Researcher: The binder covers a surface of this ATPase formed mainly by two helical stretches, where aromatic and small nonpolar side chains lie among polar ones. The binder itself is a helical minibinder of 72 residues.

Target sequence: MDSVSPFDQVQLFAEYAELRQRAAALDEQVPACLQRISDKLPRISGESELADHYRSLLVGARSKALVSIENYHEAIPYLQTAESLIVQLNGHPDGQTEARGELLDRLDELIDAAVGMIDLAEQCFDDAQATDPDAVPPSILDDSLHPDV

Starting binder: QEFEEMTIDDLKDESYKIIAHPDDDKLEEYIDFYKRVIDRLEAKKELDDREKFLLALSKYFYEEYKKKKEAQ

Modelled complex:
Amino acid sequence: MDSVSPFDQVQLFAEYAELRQRAAALDEQVPACLQRISDKLPRISGESELADHYRSLLVGARSKALVSIENYHEAIPYLQTAESLIVQLNGHPDGQTEARGELLDRLDELIDAAVGMIDLAEQCFDDAQATDPDAVPPSILDDSLHPDV
Amino acid sequence: QEFEEMTIDDLKDESYKIIAHPDDDKLEEYIDFYKRVIDRLEAKKELDDREKFLLALSKYFYEEYKKKKEAQ
């Protein structure tokens, strides 16, 4: 029952740090993307084929942005538990080699789960961005909800 | 932004940038950064959970980057 090597610990910490950067980038961008879609969607008016088409595109994009948010938020408790494990690893300075290996295995599992959630959040964000709310033709917009300025 | 103006969140963000993509030409800067973080946090009487985490992370990478520098 061999412990995880010191190189594996450095790599796990680097993977953790990258996940925090990726989650922060999503939190900076996806809510703004959702807001742009949510502001435009109620302004589409009428029952024309063109209005129905753009309404359908924006509803789909909104769903993708919401799923993106759900997934990177779901990763947070996994990352918080990973933080606790990193603190515990420093509480075993000279190592009970087996106990440290168990903590590193748990950390690896939490990171793997969070990676899957962040990957999905990023894919959904990319999908949401495929629809540009500013491309909606003005001819199908209700100006009463968006003052002309 | 100077070190003394950096919040705990600023220090964590800087640490994540270093750890995720270290530049071997900057090891002395990283060692100095982590020493300063450790000194600031150890001077406090009580640490909250974020500060405990940052201290643990900083101690680990302070030693790792010192070892890496010595191997050069």

How do they meet?

Modeller: Every structure and binding effect here is computed, not measured. From the binder's first helix, Y16, I19 and A20 gather around target A17. From its third, F53 lies against target Y16, E83, I86 and V87, and A56 meets target V87 and N90. Binder L57, Y60, F61 and E64 together cover target Q9, V10 and F13.

Researcher: What happens in the first trial, with Y34→F and Y60→P?

Modeller: The pair is predicted to strengthen binding greatly, and both mutations are kept. Position 34, in the second helix, has no lasting target contact either way. Binder Y60 reaches target Q9, V10 and F13, whereas proline touches only F13. Elsewhere, binder Y16 gains target Q21, binder F61 gains target V10, and binder A56 trades target V87 for I86. Proline may reshape the third helix and reseat the binder, but neither mutation can take the credit alone.

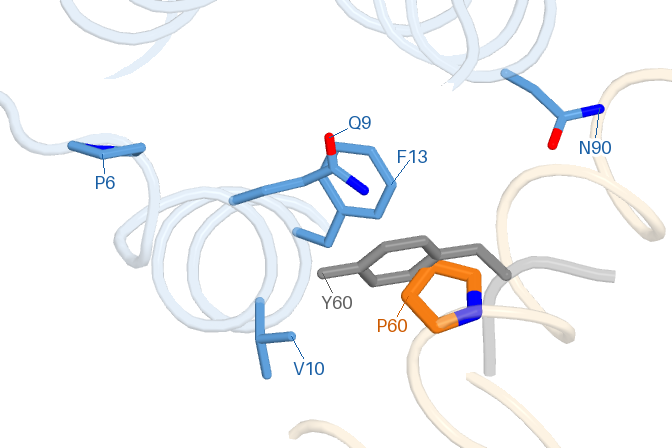
Binder Y60→P near target Q9, V10 and F13, with the old side chain gray, the new one orange and target residues blue. In every panel, a dashed line is a polar contact in that particular model; the discussion ignores those that don't recur across predictions.

Researcher: And K17→N with F53→N?

Modeller: That variant is predicted to bind far more weakly than the best design so far. Beforehand, binder K17 touches target Q21, and binder F53 fills the patch around target I86. The variant cannot be placed reliably, so its contacts are unknown. A small polar asparagine probably covers that largely nonpolar patch poorly, though either mutation could contribute.

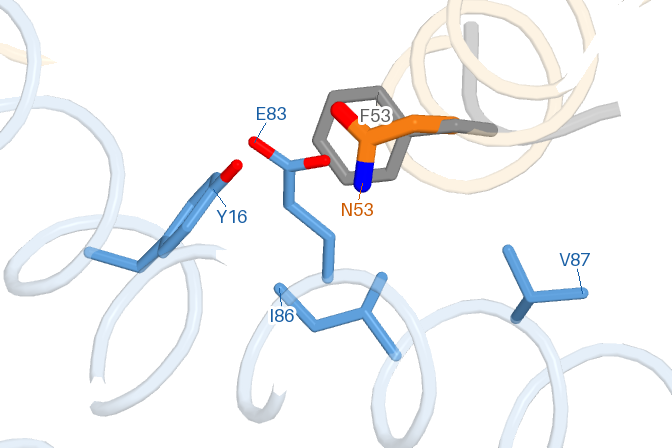
Binder F53→N beside target Y16, E83, I86 and V87.

Researcher: How about A56→W and P60→W?

Modeller: They are expected to hurt badly. Binder A56 sits against target I86 and N90, and binder P60 against target F13. With the tryptophans, no dependable arrangement emerges. Two bulky rings a helical turn apart may crowd the interface.

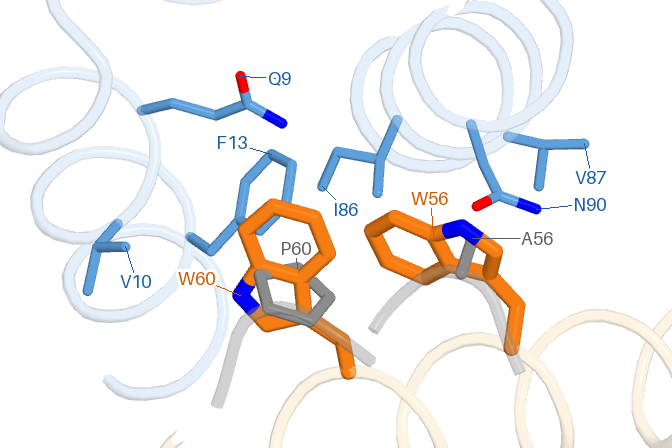
Binder A56→W and P60→W near target V10, F13, I86 and N90.

Researcher: What do I19→V and A56→E do?

Modeller: The modelled interface deteriorates sharply. Valine keeps the isoleucine's contacts with target A14 and A17. Glutamate leaves target N90, touches F13, I86 and L89, and forms a salt bridge with target R100. Binder K12 also pairs with target E83, while target V87 passes from binder F53 to K52. Placing a charge among nonpolar residues may cost more than the salt bridges repay, although the valine's share is unknown.

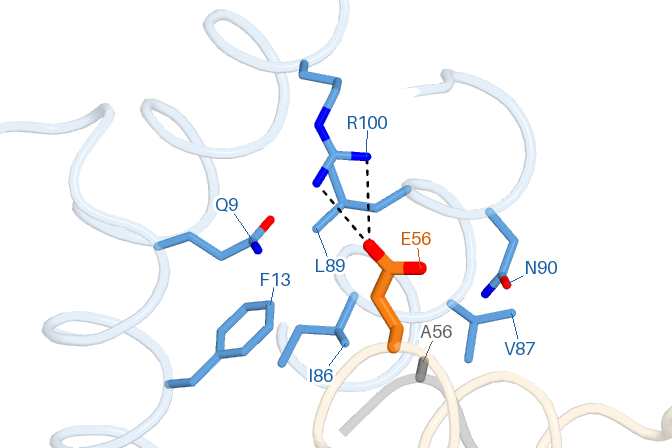
Binder A56→E among target F13, I86, L89, N90 and R100.

Researcher: And Y16→P alone?

Modeller: It is predicted to weaken binding. The binder's tyrosine spans target Y16, A17, R20 and Q21, and proline retains only A17 and Q21. Binder K12 and K52 pick up target E83 and V87, respectively, but this apparently does not make up for the missing ring. Proline could also strain the first helix.

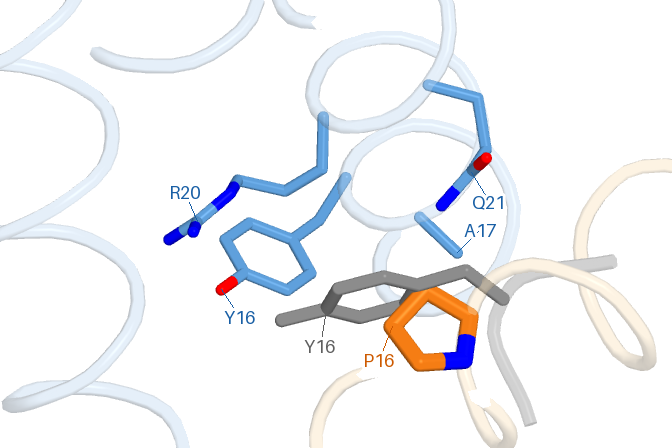
Binder Y16→P facing target Y16, A17, R20 and Q21.

Researcher: What about A56→G with K59→L?

Modeller: This is a much poorer predicted binder. Where alanine rests on target I86 and N90, glycine only grazes F13 and N90. Binder K59 brushes target N90, but leucine finds no consistent partner. The salt bridge from binder K12 to target E83 appears again without rescuing the design. Glycine may sacrifice both packing and helix stability, though its effect is not isolated.

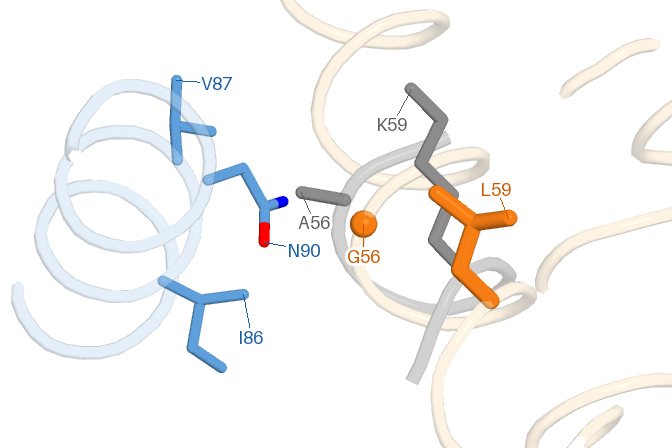
Binder A56→G and K59→L near target I86, V87 and N90.

Researcher: How do Y16→D and P60→L fare?

Modeller: They are predicted to weaken binding severely. The original residues touch the target's Y16 and R20 region and its F13, respectively, while the variant's placement is uncertain. Aspartate lacks the tyrosine's broad ring, which fits the loss with Y16→P, but leucine cannot be judged separately.

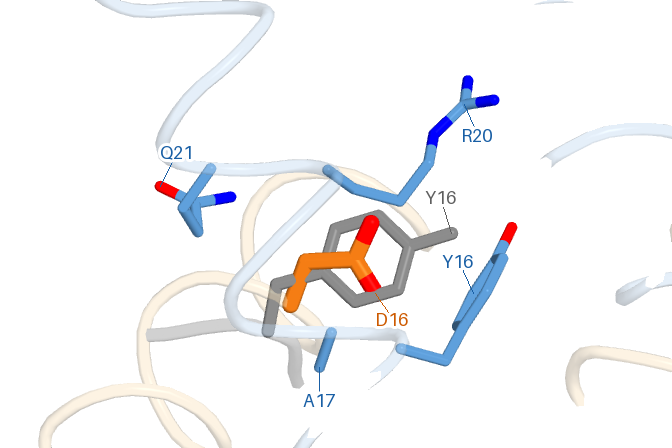
Binder Y16→D beside target Y16, A17, R20 and Q21.

Researcher: And I19→L with F53→Y?

Modeller: The variant is predicted to bind much more weakly. Binder I19 normally covers target A14 and A17, and binder F53 the I86 patch, but no trustworthy complex shows their replacements. Leucine branches differently and tyrosine adds a hydroxyl, so either might spoil a close fit.

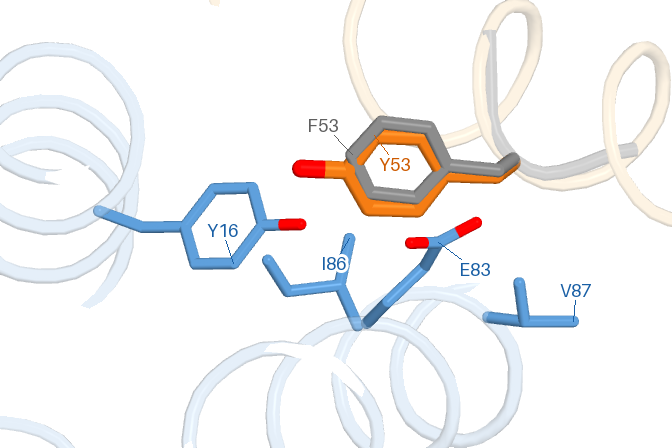
Binder F53→Y, overlaid on the earlier design's pose, near target Y16, E83, I86 and V87.

Researcher: What comes of F53→I and A56→E?

Modeller: They are expected to hurt greatly. Both original residues touch target I86, and the variant has no well-defined position on the target. Isoleucine stays nonpolar but lacks a flat ring, and glutamate again brings charge, so both are plausible causes.

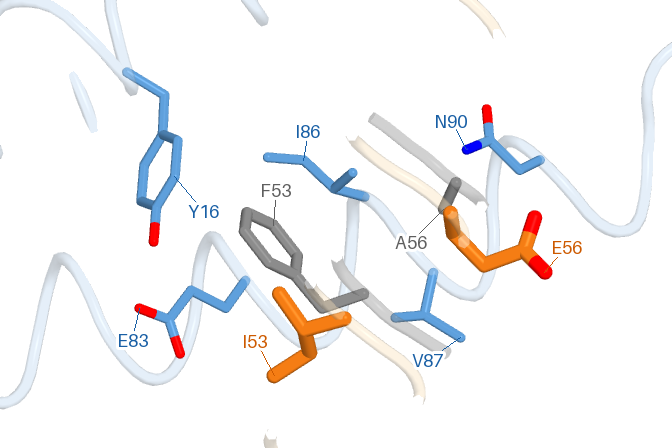
Binder F53→I and A56→E by target Y16, E83, I86, V87 and N90.

Researcher: And F61→L by itself?

Modeller: It gives a far poorer predicted binder. In the best design so far, F61 lies against target V10, F13 and A14. With leucine, the docking becomes unreliable. Since leucine is also hydrophobic, the ring's size or shape probably matters.

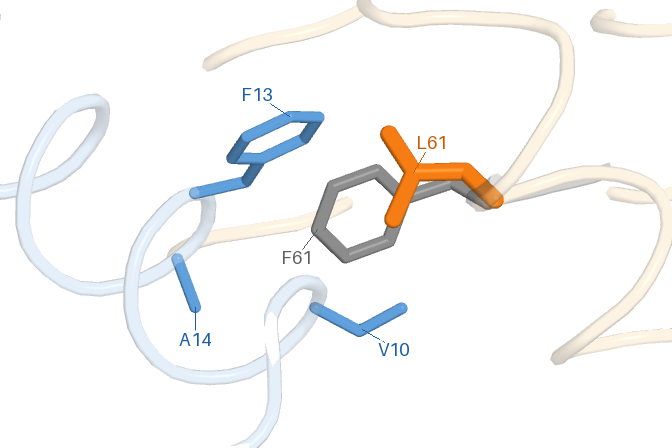
Binder F61→L against target V10, F13 and A14.

Researcher: What does F53→Q do?

Modeller: It is predicted to weaken binding drastically. Phenylalanine bridges target Y16 on one helical stretch and E83, I86 and V87 on the other, while glutamine's contacts cannot be assigned. This trial isolates position 53 and suggests that a flexible amide cannot replace that nonpolar ring.

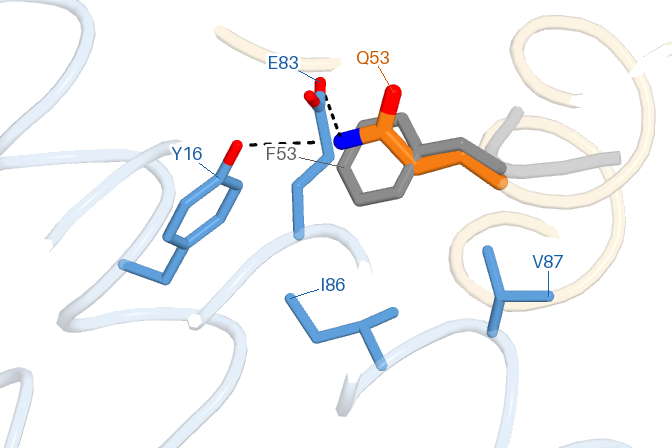
Binder F53→Q amid target Y16, E83, I86 and V87.

Researcher: How about F53→Y with P60→Y?

Modeller: That pair is predicted to bind far more weakly. Whether the contacts with the target's I86 patch and F13 survive is unclear, because the complex is poorly defined. Position 60 reverts to its starting residue, so the loss could reflect that reversal, the new hydroxyl at 53, or both.

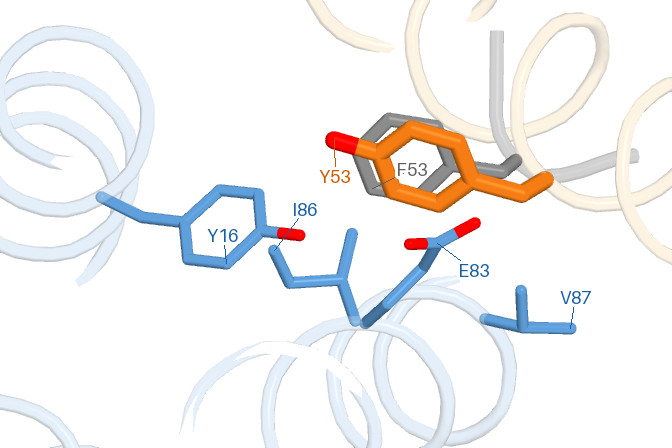
Binder F53→Y beside target Y16, E83, I86 and V87.

Researcher: And F53→Y with L57→M?

Modeller: This is expected to hurt substantially. Binder L57 leans on target F13, a helical turn from binder F53, and the variant yields no credible placement. Flexible methionine might pack less snugly, but the tyrosine could equally explain the result.

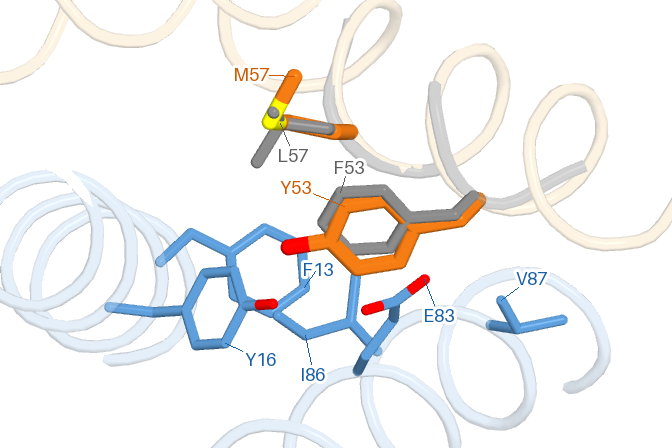
Binder F53→Y and L57→M, overlaid on the earlier design's pose, near target F13, Y16, I86 and V87.

Researcher: What about F53→Y with E64→D?

Modeller: The modelled interface deteriorates severely. Binder E64 touches target V10, which the shorter aspartate might miss, though the new geometry is too uncertain to tell. Every variant carrying F53→Y fares much worse, which suggests the I86 patch accommodates the hydroxyl poorly, but that mutation never appears alone.

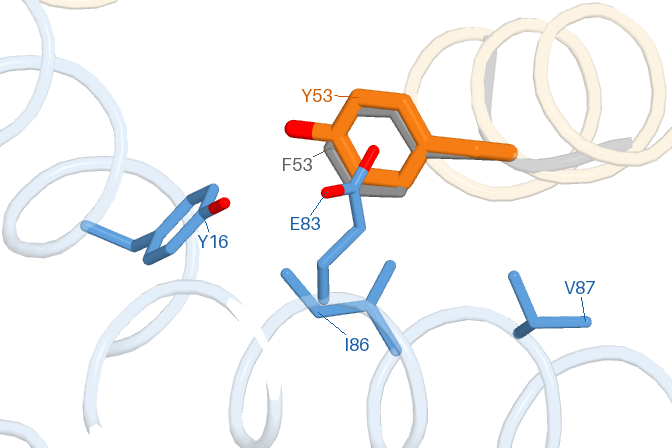
Binder F53→Y with target Y16, E83, I86 and V87.

Researcher: How does A20→V fare?

Modeller: It is predicted to bind more tightly, and it is carried forward. In the preceding best design, this first-helix alanine touches only target E18, whereas valine reaches A17, E18 and Q21. Its extra methyl groups probably fill spare room against target A17 and the carbon portions of the polar side chains.

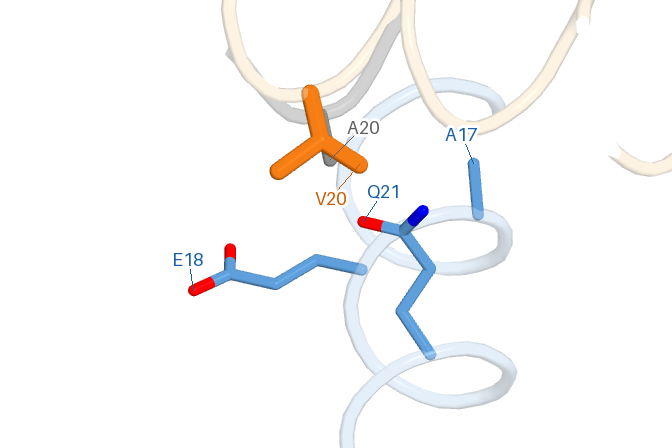
Binder A20→V facing target A17, E18 and Q21.

Researcher: And V37→I with P60→F, on that background?

Modeller: The pair is expected to help, and both are kept. Position 37, in the second helix, makes no persistent target contact before or after. Binder F60 extends the proline's coverage from target F13 to Q9 and V10 as well. Meanwhile, binder A56, L57 and F61 lose target I86, F13 and A14, respectively. Phenylalanine may offer broad packing without a hydroxyl to accommodate. Still, the starting tyrosine touches the same residues, so contacts alone do not explain the ranking, and V37→I may contribute.

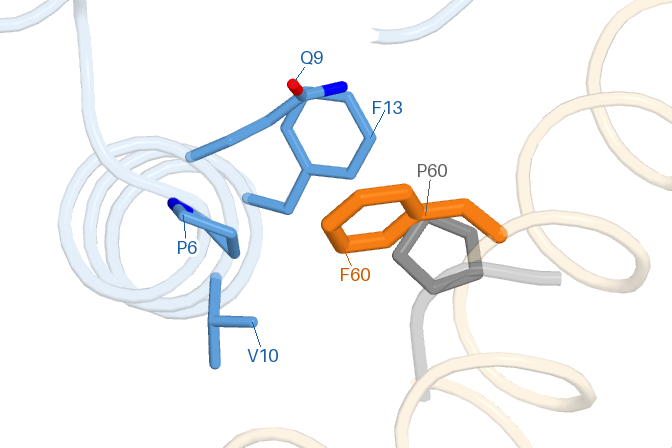
Binder P60→F near target P6, Q9, V10 and F13.

Researcher: Which design comes out best overall?

Modeller: The one carrying A20→V, Y34→F, V37→I and Y60→F relative to the start. It is a far better predicted binder than the starting design, with a confidently modelled interface that also includes a salt bridge from binder K67 to target D94.

Final binder: QEFEEMTIDDLKDESYKIIVHPDDDKLEEYIDFFKRIIDRLEAKKELDDREKFLLALSKFFYEEYKKKKEAQ

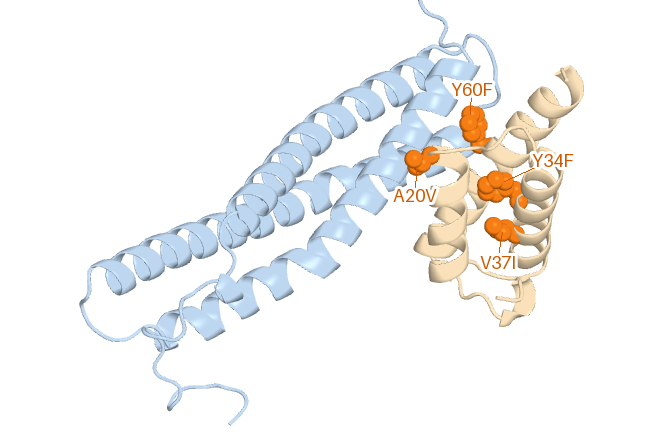
The final complex, with the target pale blue, the binder pale orange and side chains that differ from the start as orange spheres.

Researcher: So what does this target want from a binder?

Modeller: The predictions favor a closely fitted, largely nonpolar face. Single mutations support binder F53 on target Y16, E83, I86 and V87, binder F61 on target V10 and F13, binder Y16 across target Y16 and R20, and a compact valine at binder position 20 beside target A17 and E18.

Paired mutations point more tentatively to alanine at binder position 56 and phenylalanine at 60, and give no reason to replace binder I19 or E64. The predictions disfavor losing the rings at 16, 53 or 61 and, less certainly, adding a hydroxyl at 53 or putting charge, bulk or glycine at 56. They favor preserving this packing over trading it for extra salt bridges.